Researcher: The target is subunit F of an archaeal V-type ATP synthase, and the binder is a nanobody, numbered sequentially along its chain.

Target: MDDVEMEVAIATTEEMAKGFLLAGFRRVWYPPGEDYTQSLREWFERQVKDEVGIIFIASRLYEKVKDMAERLERERRAYPVVVTIPEGEGEEDPIRRIIKRAIGIEIREGSI

Starting nanobody: EVQLVESGGGLVQAGGSLRLSCVASGIDISRSAMAWYRQPPGNERDWVATIVGDDTAYADSVKGRFTVSRDNAKNTLYLQMNSLEPEDTATYYCWDNYRQIWGQGTLVTVSS

Backbone model:
Amino acid sequence: MDDVEMEVAIATTEEMAKGFLLAGFRRVWYPPGEDYTQSLREWFERQVKDEVGIIFIASRLYEKVKDMAERLERERRAYPVVVTIPEGEGEEDPIRRIIKRAIGIEIREGSI
Amino acid sequence: EVQLVESGGGLVQAGGSLRLSCVASGIDISRSAMAWYRQPPGNERDWVATIVGDDTAYADSVKGRFTVSRDNAKNTLYLQMNSLEPEDTATYYCWDNYRQIWGQGTLVTVSS
């Protein structure tokens, strides 16, 4: 077992998140309701504690955890790497494709 | 508090069937994405099936044999397993995406 496994976490819109969930991803967050900031921050902290490799997060959501992400950088943490993704522009397939390309060669999507 | 409790596991001969249940408390599963995972002895936890709303998806290894469903009135997730094979032997776990929690698991042993 290597120690450099790359796990992926994704925080995005409900519609896009459903696609990832139906592809078998489990580290997927989407807003449960209108006042979601605390839920997102708790979810983010869990991914940090679990040492996931990459967190993909929609740009609007990133603003709610920006302080946490900047703290990781100041602490010189190698993981997780936080990557913002654009939202709102017919982007479900393109964003999924970007994430798959970054990680998907190593994470056999939907197979097994 | 939120809790998932699986049941229905046991010893079954190859070709047999089992129906697993996952009873949820403290959360309304009708609004959550839920999944089944399994952990074969000595192996990692593998994705089996996901249900989001009325949409379902399955791992290739179980497609056509397993069916995930839920009864919102009973707040219960099900996994109907048919045509069981020895390779299906595993501890089966219920997963709730909204709260990011696992059940305790139920052991399924499929004998030759």

Where is the site?

Modeller: It spans the target's helical K18 to A23, the loop residues from G24 to P32, and a helical stretch including W43, R46 and Q47. All structures and outcomes here are computed, with no experiment behind them.

Researcher: If A59G+N97V were the only difference from the start, would predicted binding stay the same?

Modeller: Yes, roughly, so neither edit is kept. Position 59 in CDR2 makes no lasting contact. In CDR3, valine still meets the target's L21 but loses asparagine's hydrogen bond to the V28 backbone. A new bond from the binder's W95 to the target's R26 backbone may compensate.

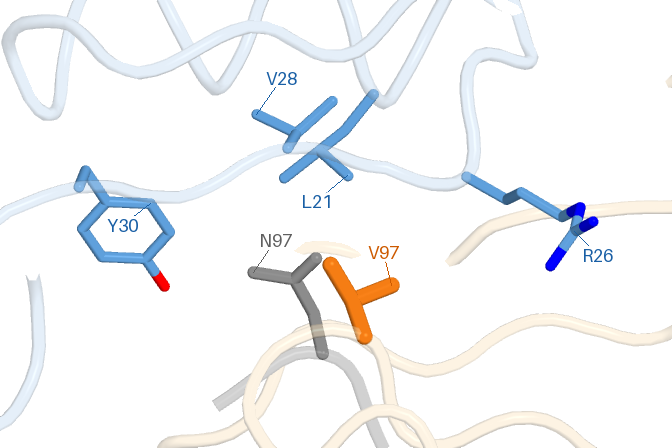
N97V near the target's L21 and V28, with the old side chain gray, the new one orange and target residues blue. Each close-up shows one of several predicted models, with close polar atoms joined by dashes; the discussion ignores those that don't recur across predictions.

Researcher: Is Q100W good or bad for predicted binding?

Modeller: Good, and it is carried forward. This CDR3 glutamine bonded to the target's R26 backbone and touched W43. Tryptophan gives up the bond but lies against R26, R27, W43, R46 and Q47. Its broad ring probably suits the long arginine side chains and aromatic neighbour.

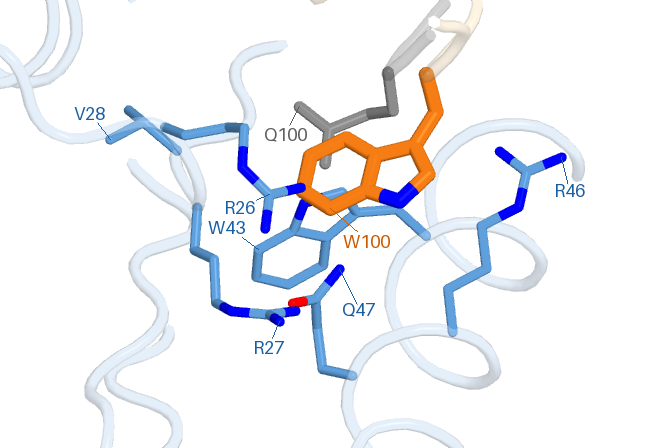
Q100W among the target's R26, R27, W43, R46 and Q47.

Researcher: Gain, loss or no change from S32Y?

Modeller: A predicted gain, and it joins W100 in the best design so far. The CDR1 serine had no stable partner. Tyrosine reaches the target's Y30 and P32 and hydrogen-bonds to the Y30 backbone, apparently adding an anchor on this loop.

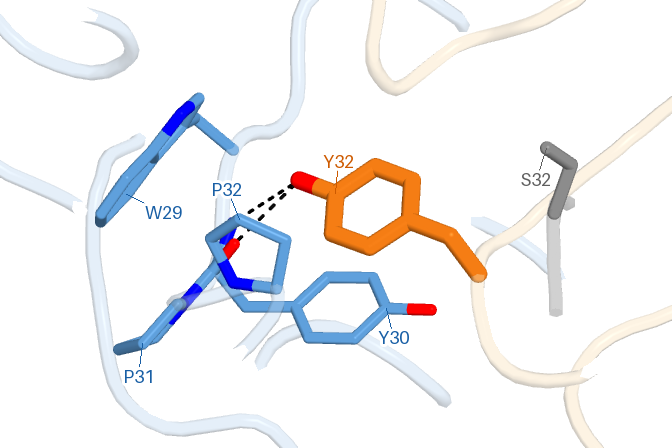
S32Y beside the target's Y30 and P32.

Researcher: How does R99N change binding?

Modeller: It erodes predicted binding badly and is dropped. Either residue at this CDR3 position only grazes the target's R46. The binder's Y32 loses its hydrogen bond, but local contacts don't explain so large a fall.

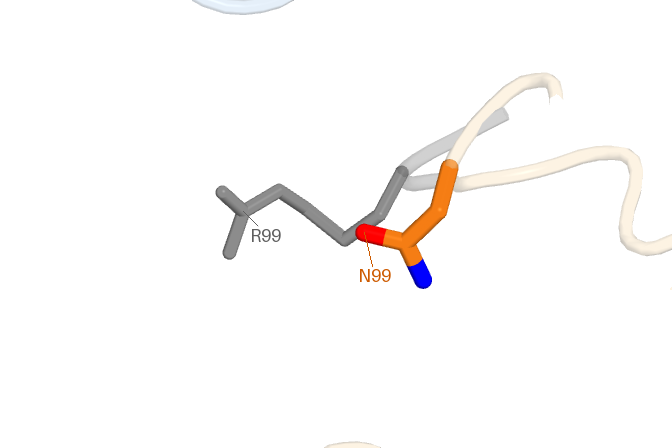
R99N, with no target residue close enough to draw.

Researcher: Would V52Y be a step backward?

Modeller: Yes, predicted binding worsens, so valine stays. In CDR2 it nestles against the target's K18, L21 and L22. Tyrosine keeps K18, reaches Y30 and bonds to E14, but leaves both leucines, suggesting that their hydrophobic contact is worth more.

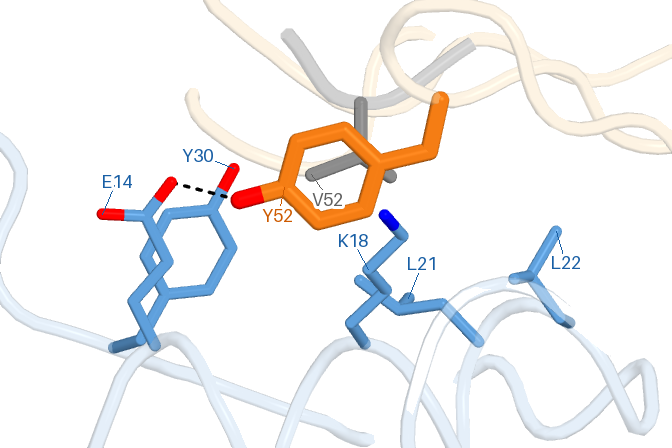
V52Y near the target's E14, K18, L21, L22 and Y30.

Researcher: With W100Q as the only change, would binding hold?

Modeller: No, it is predicted to fall steeply, so tryptophan remains. Glutamine touches the target's W43 and R46 and bonds to Q47, but loses R26 and R27. That bond seems a poor substitute for the ring's coverage.

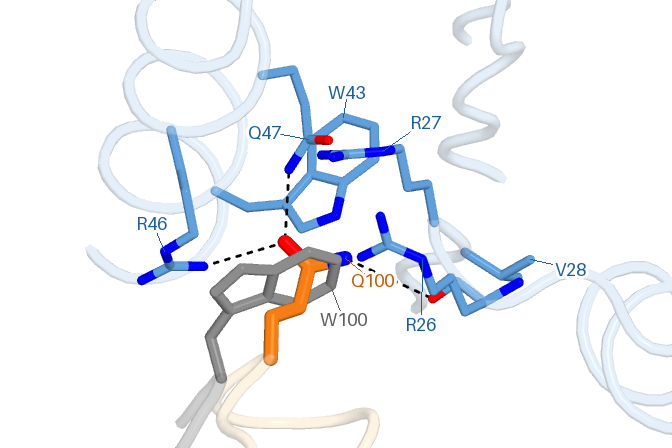
W100Q among the target's R26, R27, W43, R46 and Q47.

Researcher: Is N97L good or bad?

Modeller: Very bad in the prediction, and discarded. Asparagine bonded to the target's V28 backbone, whereas the leucine design cannot be placed reliably. Valine lost that bond with little net effect alongside A59G, so leucine's shape may be the problem.

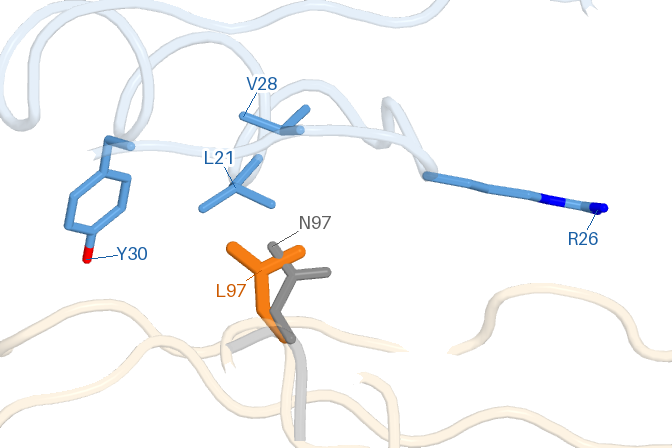
N97L near the target's L21, R26 and V28.

Researcher: Gain, loss or no change from T50I?

Modeller: A large predicted loss, so threonine stays. It rests against the target's L21 from CDR2, and with isoleucine the binding arrangement becomes uncertain. The extra bulk or missing hydroxyl could be responsible.

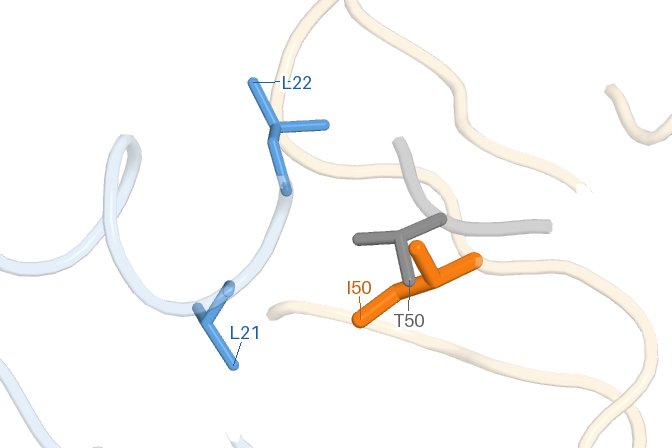
T50I beside the target's L21 and L22.

Researcher: What does R99D do to binding?

Modeller: It sharply erodes predicted binding and is set aside. Aspartate loses the faint contact with the target's R46, despite their opposite charges. The binder's Y32 also leaves the target's Y30 and P32, suggesting an indirect effect.

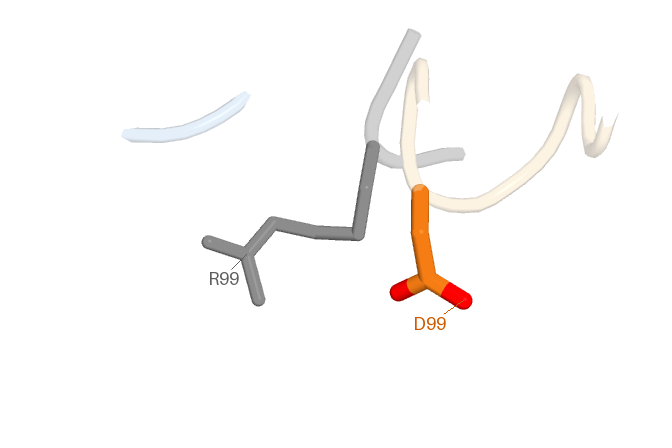
R99D, with no target residue within drawing range.

Researcher: Would Y98I set the binder back?

Modeller: Yes, a long way in the prediction, so tyrosine is retained. This CDR3 ring sits against the target's P32, and isoleucine yields no trustworthy complex. Proline often pairs well with a flat aromatic face, which isoleucine lacks.

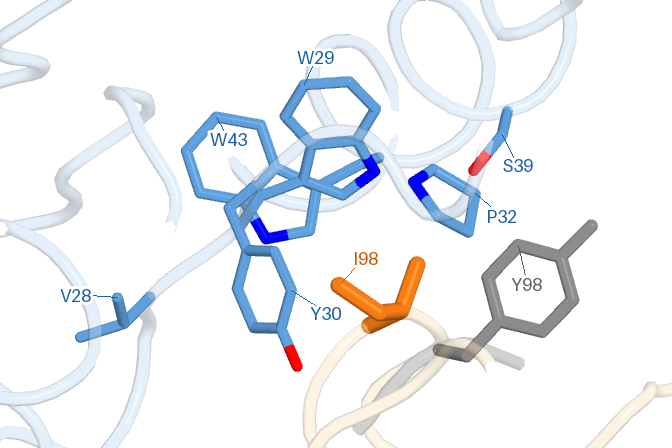
Y98I near the target's P32, S39 and W43.

Researcher: Would Y32L alone leave binding unchanged?

Modeller: No, predicted binding drops heavily, and tyrosine stays. Its contacts with the target's Y30 and P32 give way to an uncertain placement. Leucine has neither ring nor hydroxyl, so hydrophobicity alone seems insufficient.

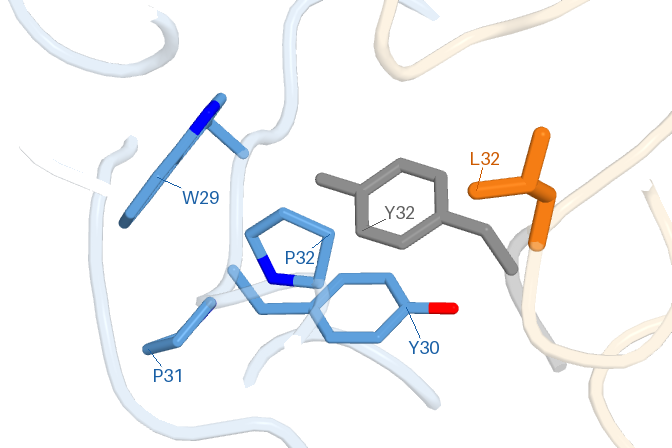
Y32L, laid onto the earlier design's pose, beside the target's Y30 and P32.

Researcher: Is R31N good or bad?

Modeller: Very bad for predicted binding, and not kept. Both CDR1 residues merely brush the target's Y30. The binder's T50 and W100 lose the target's L21 and Q47 respectively, but the contacts offer no clear cause.

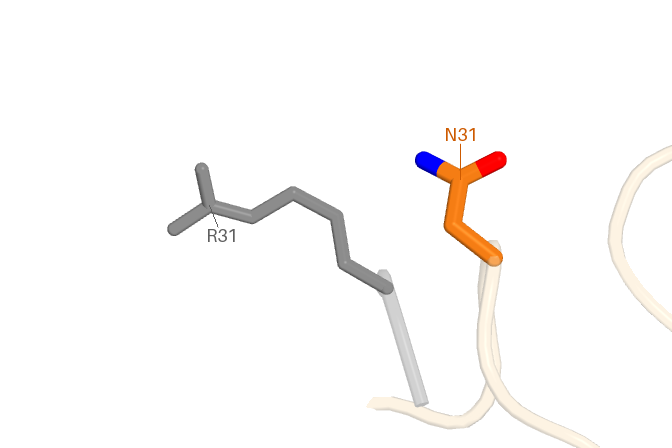
R31N, with no target residue near enough to show.

Researcher: Gain, loss or no change from V52D+R99K?

Modeller: A large predicted loss, so both are dropped. Valine's contacts with the target's K18, L21 and L22, and arginine's slight one with R46, give way to an unreliable placement. A charge beside leucines is plausibly costly, but neither edit is isolated.

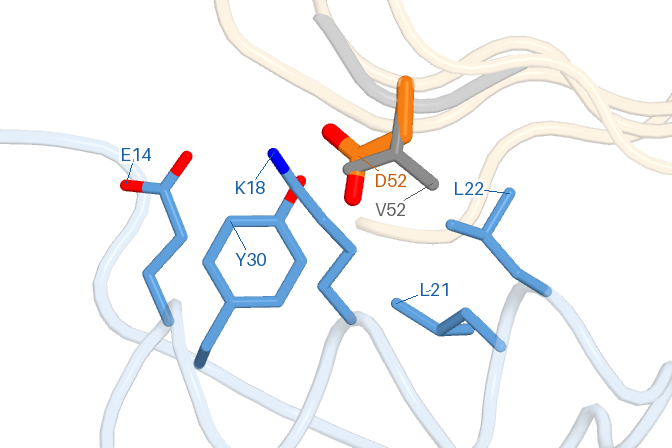
V52D, laid onto the earlier design's pose, near the target's K18, L21 and L22.

Researcher: How does A57G+R99N affect binding?

Modeller: It boosts predicted binding, making this the best design so far. In CDR2, glycine withdraws from alanine's contact with the target's L22, while N99 still skims R46. The binder's W47 now meets L22, and its T50 bonds to the target's L21 backbone. Since R99N alone fared badly, glycine makes the difference in this pairing, perhaps by letting its neighbours settle closer.

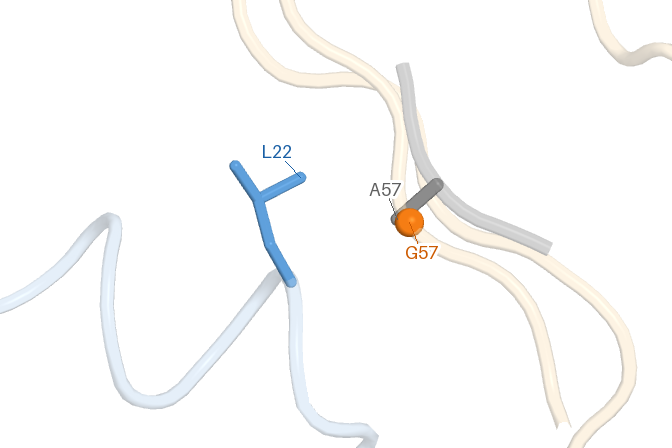
A57G beside the target's L22.

Researcher: Would W100Q be a step backward in this design?

Modeller: Yes, predicted binding worsens, and tryptophan stays. Glutamine hydrogen-bonds to the target's R46 and Q47 but gives up the broad contact extending to R26, R27 and W43. The binder's Y32 also loses the target's Y30.

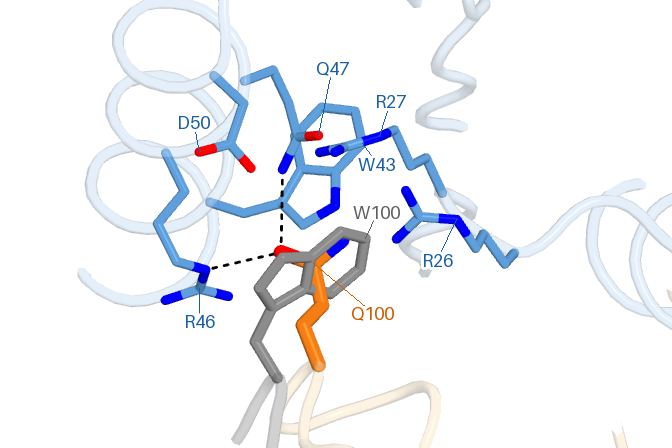
W100Q among the target's R26, W43, R46, Q47 and D50.

Researcher: If R31L were the only difference, would binding stay the same?

Modeller: Yes, approximately, in the prediction, so it is not adopted. Arginine has no persistent contact here, and leucine only brushes the target's Y30. The binder's Y98 picks up the target's S39 without evident benefit.

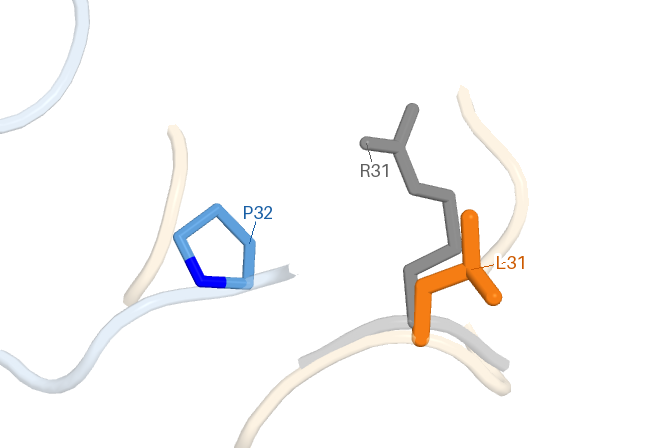
R31L near the target's P32.

Researcher: Is N99W good or bad?

Modeller: Neither, by the prediction, so asparagine stays. Both only graze the target's R46, and the binder's W100 loses the target's Q47. A big ring seems to add little where it finds no surface to cover.

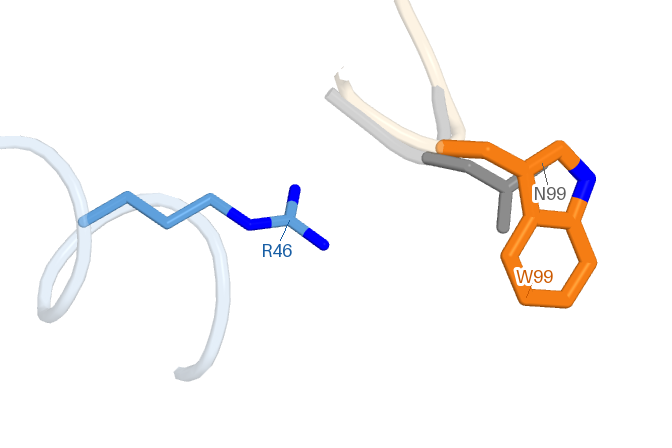
N99W near the target's R46.

Researcher: Gain, loss or no change from R31I+N97D?

Modeller: A predicted loss, and neither is kept. Isoleucine adds only a glancing contact with the target's P32, while aspartate loses the bond to its V28 backbone. The binder's W100 also slips from the target's W43 and Q47. Aspartate lacks asparagine's hydrogen-bond donor, which may matter, but either edit could be responsible.

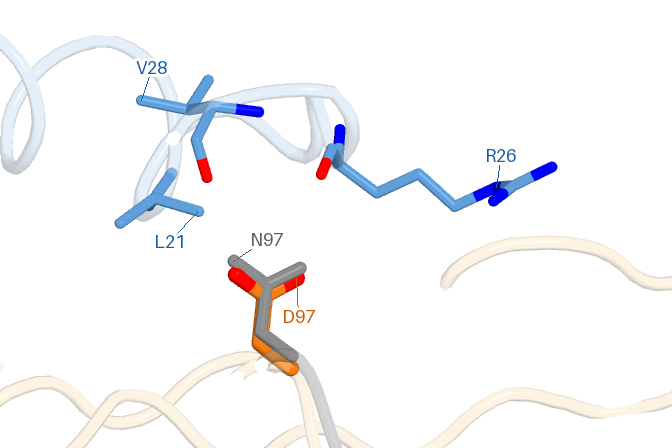
N97D near the target's L21, R26 and V28.

Researcher: What does Y58F do to binding?

Modeller: It leaves predicted binding about as is, so tyrosine stays. Either ring at this CDR2 position hardly reaches the target's L22, so the hydroxyl appears dispensable.

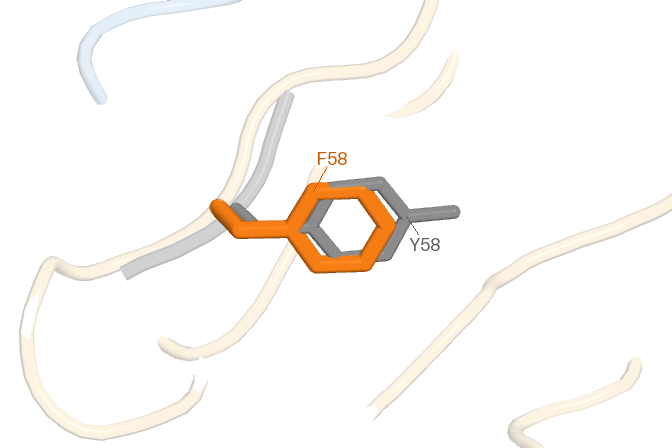
Y58F, with no target residue close enough to show.

Researcher: Which design is best overall?

Modeller: The one carrying S32Y+A57G+R99N+Q100W, with a confidently modelled interface and far better predicted binding than the start.

Its sequence: EVQLVESGGGLVQAGGSLRLSCVASGIDISRYAMAWYRQPPGNERDWVATIVGDDTGYADSVKGRFTVSRDNAKNTLYLQMNSLEPEDTATYYCWDNYNWIWGQGTLVTVSS

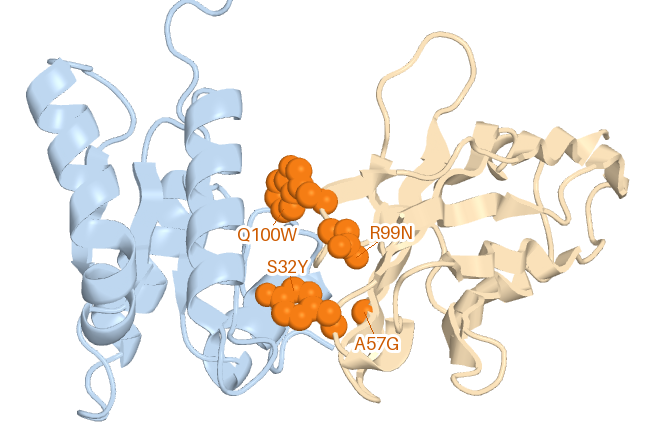
The whole final complex, with the target pale blue, the binder pale orange and side chains that differ from the start as orange spheres.

Researcher: What does this target want from a binder?

Modeller: The predictions favor aromatic rings at the binder's 100, 32 and 98: tryptophan across the target's R26, R27, W43, R46 and Q47, and tyrosines against its Y30 and P32. Around the target's L21 and L22, they favor compact binder residues, namely V52, T50 and, at least alongside N99, G57. The binder's N97 bonds to the target's V28 backbone, its D55 forms a salt bridge with the target's K18, and its Y37, W95 and W102 surround the target's R26.

They disfavor replacing the rings at 32, 98 and 100 with aliphatic or small polar side chains, enlarging 50 or 52, and putting leucine at 97. Positions 31 and 99 make little contact, yet edits there range from neutral to very costly, so each needs judging in the design that carries it.